An aspartate on an exposed β-strand marks this site, with other acidic residues to one side and nonpolar side chains to the other. The target is a Nocardia protein of the polyketide cyclase/dehydrase and lipid transport family, and the binder is a nanobody.

Target sequence: MTVVKIVGECAASAESAFRYVNDYRNLPRFLHGIQSFTPVGSRTEGVGAVFDGTMKLGPATLHSRVEVVRWEEGAAIGIKSIKGFDLESTFLFHPRGEDRSTVDAIVDYRVPGGLAGKALGRTIEPFVKIAVKHTNDNLLRQIAEFHARGAA

Starting nanobody: QVKLEESGGGSVQAGGSLRLSCAASGHTFSDYVMGWFRQVPGKEREGVARITSVFGRTWYADSVRDRFTISQDNAKNTVYLQMNSLKLEDTAIYYCTLNDLVTLWSPDDPDVWGQGTQVTVSS

Modelled complex:
Amino acid sequence: MTVVKIVGECAASAESAFRYVNDYRNLPRFLHGIQSFTPVGSRTEGVGAVFDGTMKLGPATLHSRVEVVRWEEGAAIGIKSIKGFDLESTFLFHPRGEDRSTVDAIVDYRVPGGLAGKALGRTIEPFVKIAVKHTNDNLLRQIAEFHARGAA
Amino acid sequence: QVKLEESGGGSVQAGGSLRLSCAASGHTFSDYVMGWFRQVPGKEREGVARITSVFGRTWYADSVRDRFTISQDNAKNTVYLQMNSLKLEDTAIYYCTLNDLVTLWSPDDPDVWGQGTQVTVSS
Repeated sequence: MTVVKIVGECAASAESAFRYVNDYRNLPRFLHGIQSFTPVGSRTEGVGAVFDGTMKLGPATLHSRVEVVRWEEGAAIGIKSIKGFDLESTFLFHPRGEDRSTVDAIVDYRVPGGLAGKALGRTIEPFVKIAVKHTNDNLLRQIAEFHARGAA
Repeated sequence: QVKLEESGGGSVQAGGSLRLSCAASGHTFSDYVMGWFRQVPGKEREGVARITSVFGRTWYADSVRDRFTISQDNAKNTVYLQMNSLKLEDTAIYYCTLNDLVTLWSPDDPDVWGQGTQVTVSS
């Protein structure tokens, strides 16, 4: 298993940060390497919402069906794979003032067992590190822009 | 000054069970990986089991899968290793480990190590 945590300071309220991430249509805008992120069924937010995602990491293309398993308005959004590439992830939103917050992203993923799974893990690891940094930078910038345009 | 205290080691006959405990004290992190390594004298330390505090997700070495179970009590900053169906080859010094979750860390390089507890399996 591989676990990654990123903490980023954001020039936006925790409420704005939560609202930006909670809109599934924004995920392709900040998730590095994402090719698609599409709802399965009619629920698009909150616990039990399901999505099909496809992400390219270097030469590998990874597919997951994920379900929202944690949803705390203004505070947390967590997902867990139910099919495909095995991962669990959460975003945490910490208030730091009216126009400031800290956004944490935590990801736990694992590759399949056996020789092919070990090769996949080694292949994607450097790209995961890059994708996590780029995703966090994109996310913080986009949230700040969202906050500035929508805040009065 | 995080400290890890192992307990529950000892001697047991093959096929028996033991439960190891590890309590973390001092500065404790809200997001961490705790786990167990073991070392047979003359061999390198090997990872046995790990658990991610935030998700409760577990990992096991192939040699112990389905026989060992790692669990946590986050309120007590404690992890447990239930070791069932013990074999002679499970004889080792067992070390509790902790990693604080930071960007781009490796699970094979723990930040904190316990002093170790001996597990001896006899026929």

All structures and binding changes here are computed predictions, not experimental observations. Residues are numbered sequentially along each chain, without an antibody scheme. Each round makes swaps in the template, the best nanobody so far.

Round 1 tries T58A/L104T. In CDR2, T58 hydrogen-bonds through its backbone to target R110, while L104 in CDR3 grazes target V4. Is predicted binding diminished in this variant?

Result: No, it is enhanced, and the variant becomes the template. A58 keeps the backbone bond, which needs no threonine side chain. T104 has no steady partner, but neighboring W105 now rests on target T2, V4 and K129, which may explain the gain.

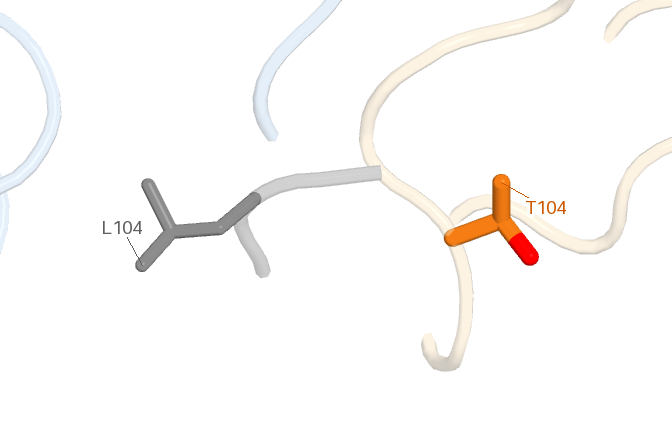
L104T is shown with the old side chain gray and the new orange; target residues, blue in close-ups, are too distant to appear. Dashes in these pictures mark polar contacts in a single prediction; the text goes by what most predictions agree on, which may be fewer bonds.

Round 2 tries V33M/A58M/L101H/S106Y. V33 in CDR1 touches target M1 and V3, and A58 bonds to target R110. In CDR3, L101 lies against target V3 and K5, and S106 brushes target V3. How do these swaps look for binding?

Result: Poor; predicted binding deteriorates sharply, and the template stays. No reliable pose emerges, so contacts cannot identify the cause.

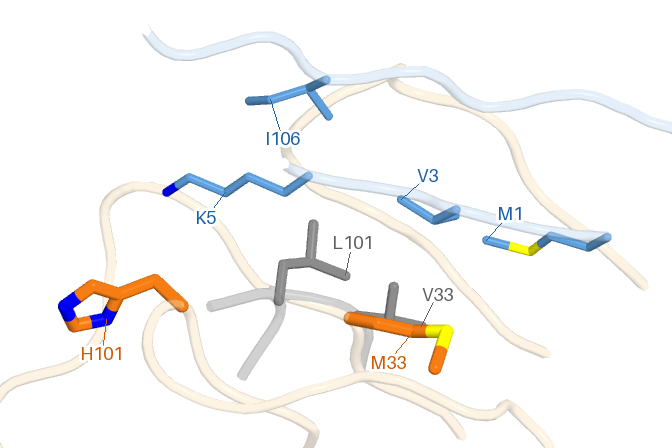
L101H and V33M are overlaid on the earlier pose beside target M1, V3 and K5.

Round 3 tries T52I/V102T/W105K. T52 in CDR2 touches target V3 and hydrogen-bonds to target D108. In CDR3, V102 grazes target K5, and W105 covers target T2, V4, E125, V128 and K129. Is the set beneficial, detrimental or neutral?

Result: Beneficial in the prediction, and all three swaps carry forward. I52 gives up the hydrogen bond but lies against target M1, V3 and D108. T102 still grazes target K5, while K105 makes no lasting contact. Added nonpolar packing at position 52 may help, and the tryptophan's contacts appear dispensable.

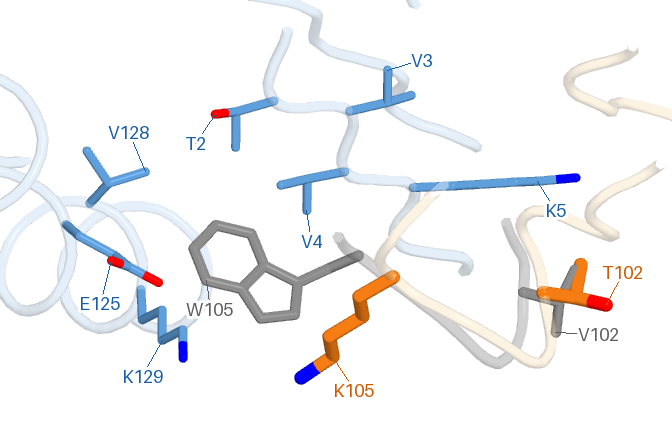
W105K and V102T appear with target T2, V4, K5 and K129.

Round 4 tries V33I/W59Y/D100E/T103E. W59 in CDR2 rests on target M1; the other three currently have no steady partner. Does this make a better or a worse binder?

Result: A better binder, as modelled, and the new template. Y59 keeps target M1, reaches target R110 and hydrogen-bonds to target D108. I33 also meets target M1. E103 lies along target I6 and V7, bonding to the latter's backbone, while E100 stays unengaged. The new hydrogen bonds plausibly help, since a tyrosine hydroxyl suits a carboxylate and glutamate suits a backbone NH, but no swap is tested alone.

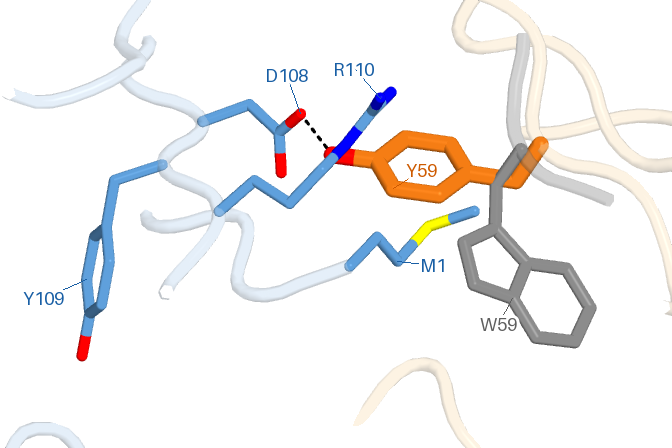
W59Y is shown among target M1, D108, Y109 and R110.

Round 5 tries D31Y/R57Q. D31 in CDR1 forms a salt bridge with target K5, touches target I106 and sits near the like-charged target D104. R57 in CDR2 pairs with target D86, E88 and D108. Do the swaps tighten or loosen the modelled complex?

Result: They loosen it greatly in the model and are dropped. The pose shifts, with Y31 hydrogen-bonding to target D104, and Q57 to target T90 and the backbone of target E88. These neutral side chains probably cannot make up for the lost salt bridges.

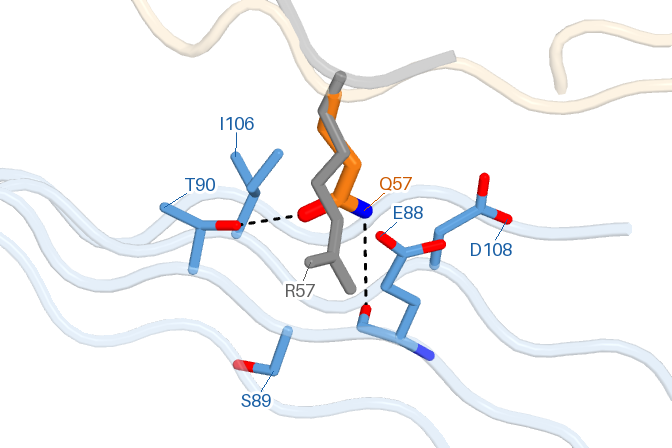
R57Q is shown in the new pose near target E88, T90, I106 and D108.

Round 6 tries I33W/E103T/P107F. I33 touches target M1, E103 holds target I6 and V7, and P107 in CDR3 meets target V3. Does this improve binding?

Result: No, predicted binding is far worse, so the template stands. The model finds no convincing placement. Earlier templates tolerate T103, which suggests crowding by the new aromatic rings.

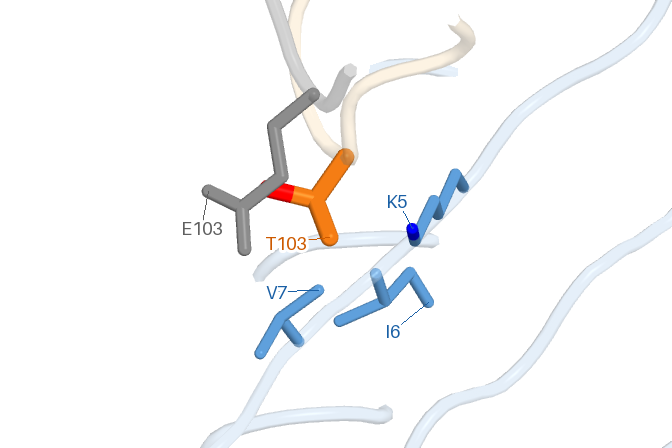
E103T is overlaid on the earlier pose beside target K5, I6 and V7.

Round 7 tries R50S/Y59S/L101G. R50 in CDR2 leans on target M1, Y59 spans target M1, D108 and R110, and L101 covers target V3. Is binding diminished?

Result: Yes, it is predicted to fall steeply, and the swaps are discarded. There is no dependable pose, but shrinking all three side chains probably strips away useful packing.

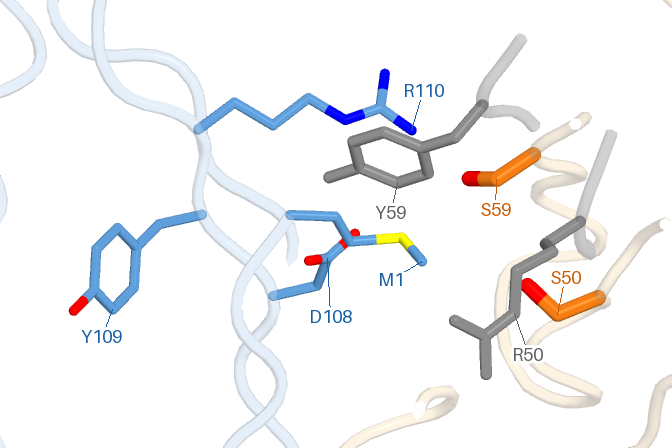
Y59S and R50S appear with target M1, D108 and R110.

Round 8 tries I52M/V54D/F55V, all in CDR2. I52 touches target M1 and D108, and V54 meets target I106. F55 lies across two target strands, at E88 and S89 and from I106 to D108. How does this look for binding?

Result: Poor; computed binding deteriorates badly, leaving the template unchanged. The pose is unresolved. Losing the broad ring, or putting a charge beside nonpolar target I106, could be responsible.

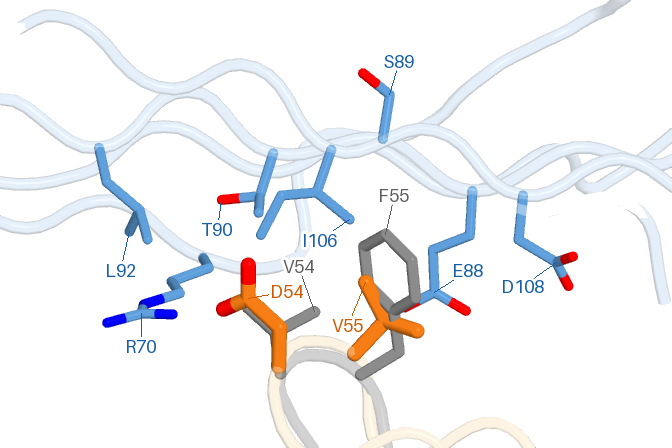
F55V and V54D are overlaid on the earlier pose near target E88, T90 and I106.

Round 9 tries F55I/L101R, replacing the ring across those strands and the leucine on target V3. Which label fits: beneficial, detrimental or neutral?

Result: Strongly detrimental in the prediction, with no trustworthy pose, and neither swap is kept. Isoleucine may be a poor substitute for a flat ring, and arginine may suit the target's valine badly.

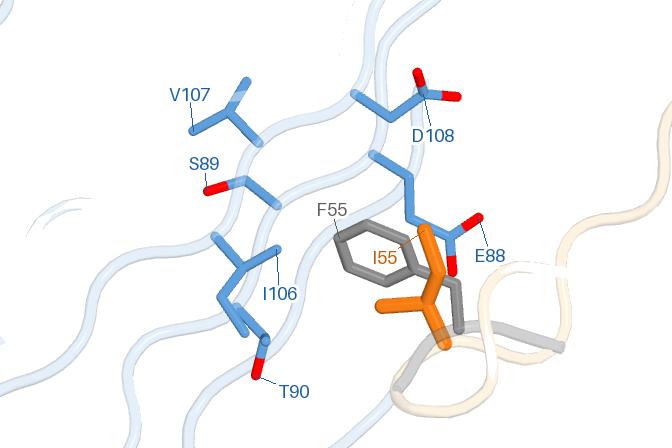
F55I is overlaid on the earlier pose against target E88, S89, I106 and D108.

Round 10 tries V54T/F55T/E103K. V54 and F55 share target I106, while E103 bonds to the backbone of target V7. Would you expect a better or a worse binder?

Result: A much worse one, by prediction, so the template holds. No clear pose forms. The threonines reduce nonpolar surface, and lysine cannot accept a hydrogen bond as glutamate does; either could matter.

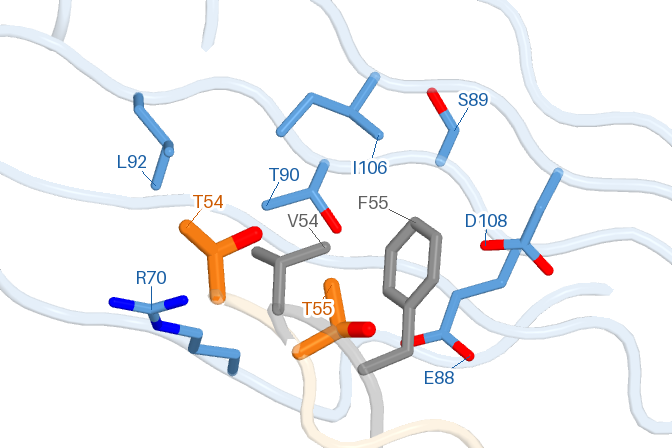
F55T and V54T appear with target E88, T90, I106 and D108.

Round 11 tries D31E/Y59F/L101F/E103P. The old residues engage target K5, D108, V3 and V7, respectively. Does the complex tighten or loosen?

Result: The modelled complex loosens severely, and the variant is set aside. Its geometry is uncertain, though F59 and P103 lack the side-chain groups behind the template's hydrogen bonds, a plausible cost.

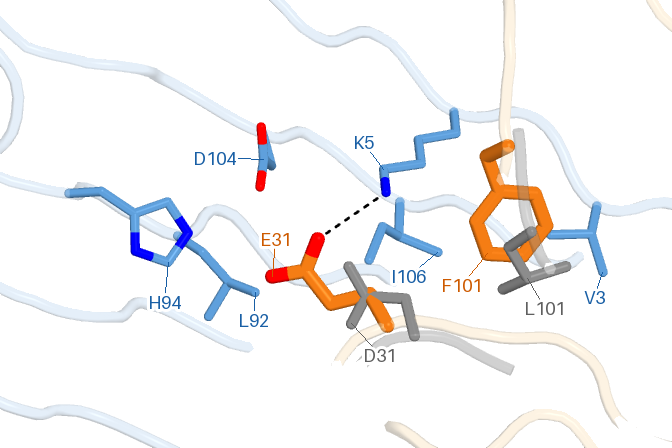
D31E and L101F appear with target V3, K5, D104 and I106.

Round 12 tries D31M/I33Y/Y59Q. D31 pairs with target K5, I33 touches target M1, and Y59 bonds to target D108. Does binding improve?

Result: No, it is predicted to be much worse, and the template remains. Without a credible pose, the lost charge, added bulk at 33 and missing ring at 59 are all suspects.

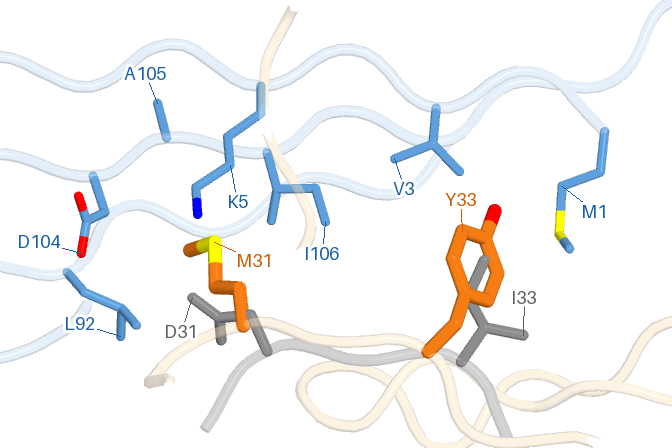
D31M and I33Y appear with target M1, V3, K5 and D104.

Round 13 tries R50Y/R57K/Y59R/L101I. R50 and Y59 share target M1, R57 pairs with the target's acidic cluster, and L101 touches target V3. Is binding diminished here?

Result: Yes, heavily in the model, and nothing carries forward. No pose is established. Lysine keeps the charge at 57 but may not span the acids as arginine does, and target R110 might repel R59.

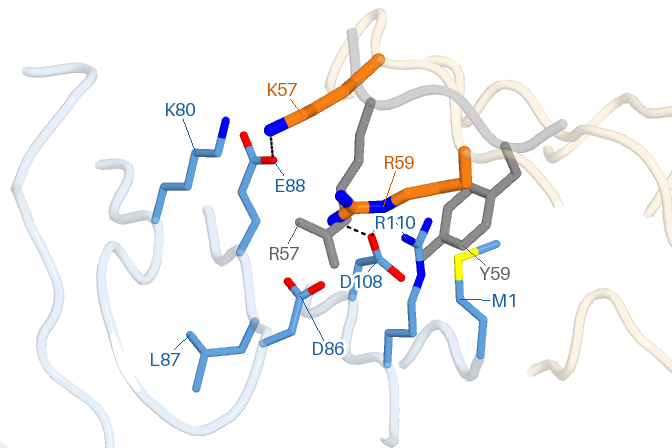
Y59R and R57K appear with target D86, E88, D108 and R110.

Round 14 tries I52N/Y59W/N99D/E103T. I52 and Y59 both contact target M1 and D108. In CDR3, N99 has no steady partner, and E103 lies along target I6 and V7. What is the outlook for binding?

Result: Poor; predicted binding deteriorates, and the template is retained. N52 touches target V3 and hydrogen-bonds to target D108, W59 keeps only target M1, and T103 bonds to the backbone of target V7 without glutamate's packing. This partly undoes rounds 3 and 4, suggesting that the packing gained there matters.

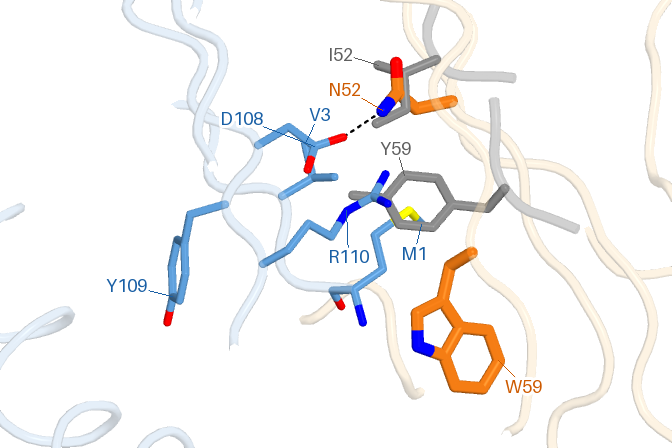
Y59W and I52N appear with target M1, V3, D108 and R110.

Round 15 tries F55E/L101T/E103Q. F55 covers a surface including target E88, I106 and D108, L101 meets target V3, and E103 bonds to target V7. Is this beneficial, detrimental or neutral?

Result: Highly detrimental, as computed, and the swaps are dropped. The model cannot place the binder reliably. Glutamate between the target's acids would probably be repelled, though the other swaps may contribute.

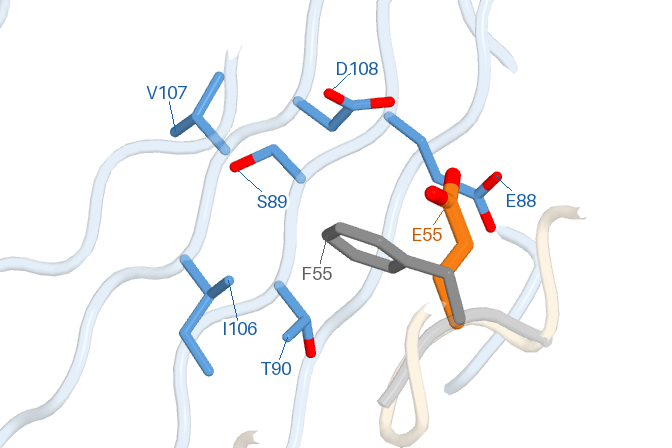
F55E is overlaid on the earlier pose beside target E88, I106 and D108.

The best design overall is the round 4 template, carrying V33I/T52I/T58A/W59Y/D100E/V102T/T103E/L104T/W105K. It is predicted to bind far better than the start, with moderate confidence in its interface.

Final sequence: QVKLEESGGGSVQAGGSLRLSCAASGHTFSDYIMGWFRQVPGKEREGVARIISVFGRAYYADSVRDRFTISQDNAKNTVYLQMNSLKLEDTAIYYCTLNELTETKSPDDPDVWGQGTQVTVSS

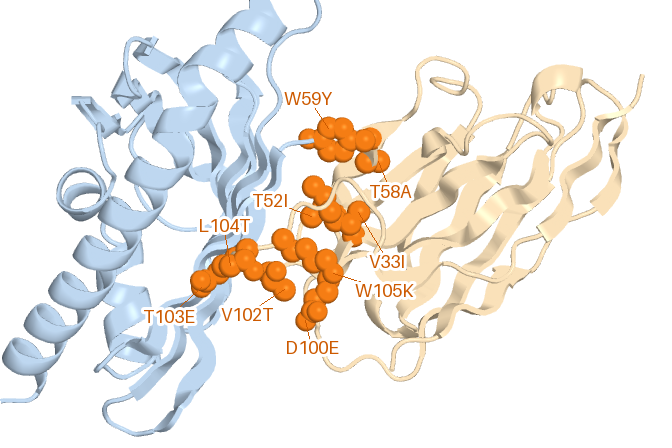
The final complex shows the target pale blue, the binder pale orange and the changed side chains as orange spheres.

What does this target want from a binder? The predictions favor an interface centered on CDR2: a flat aromatic ring at 55 across the strands, arginine at 57 facing target D86, E88 and D108, and tyrosine at 59 bonding to target D108. Around these, they favor medium-sized nonpolar side chains at 33, 52, 54 and 101 against target M1, I106 and V3, aspartate at 31 for target K5, and glutamate at 103 for the backbone of target V7.

Because the swaps come in groups, each preference is an inference. On that footing, the predictions argue against removing the ring at 55, neutralizing the salt bridges, crowding position 33 or putting charges on the nonpolar contacts.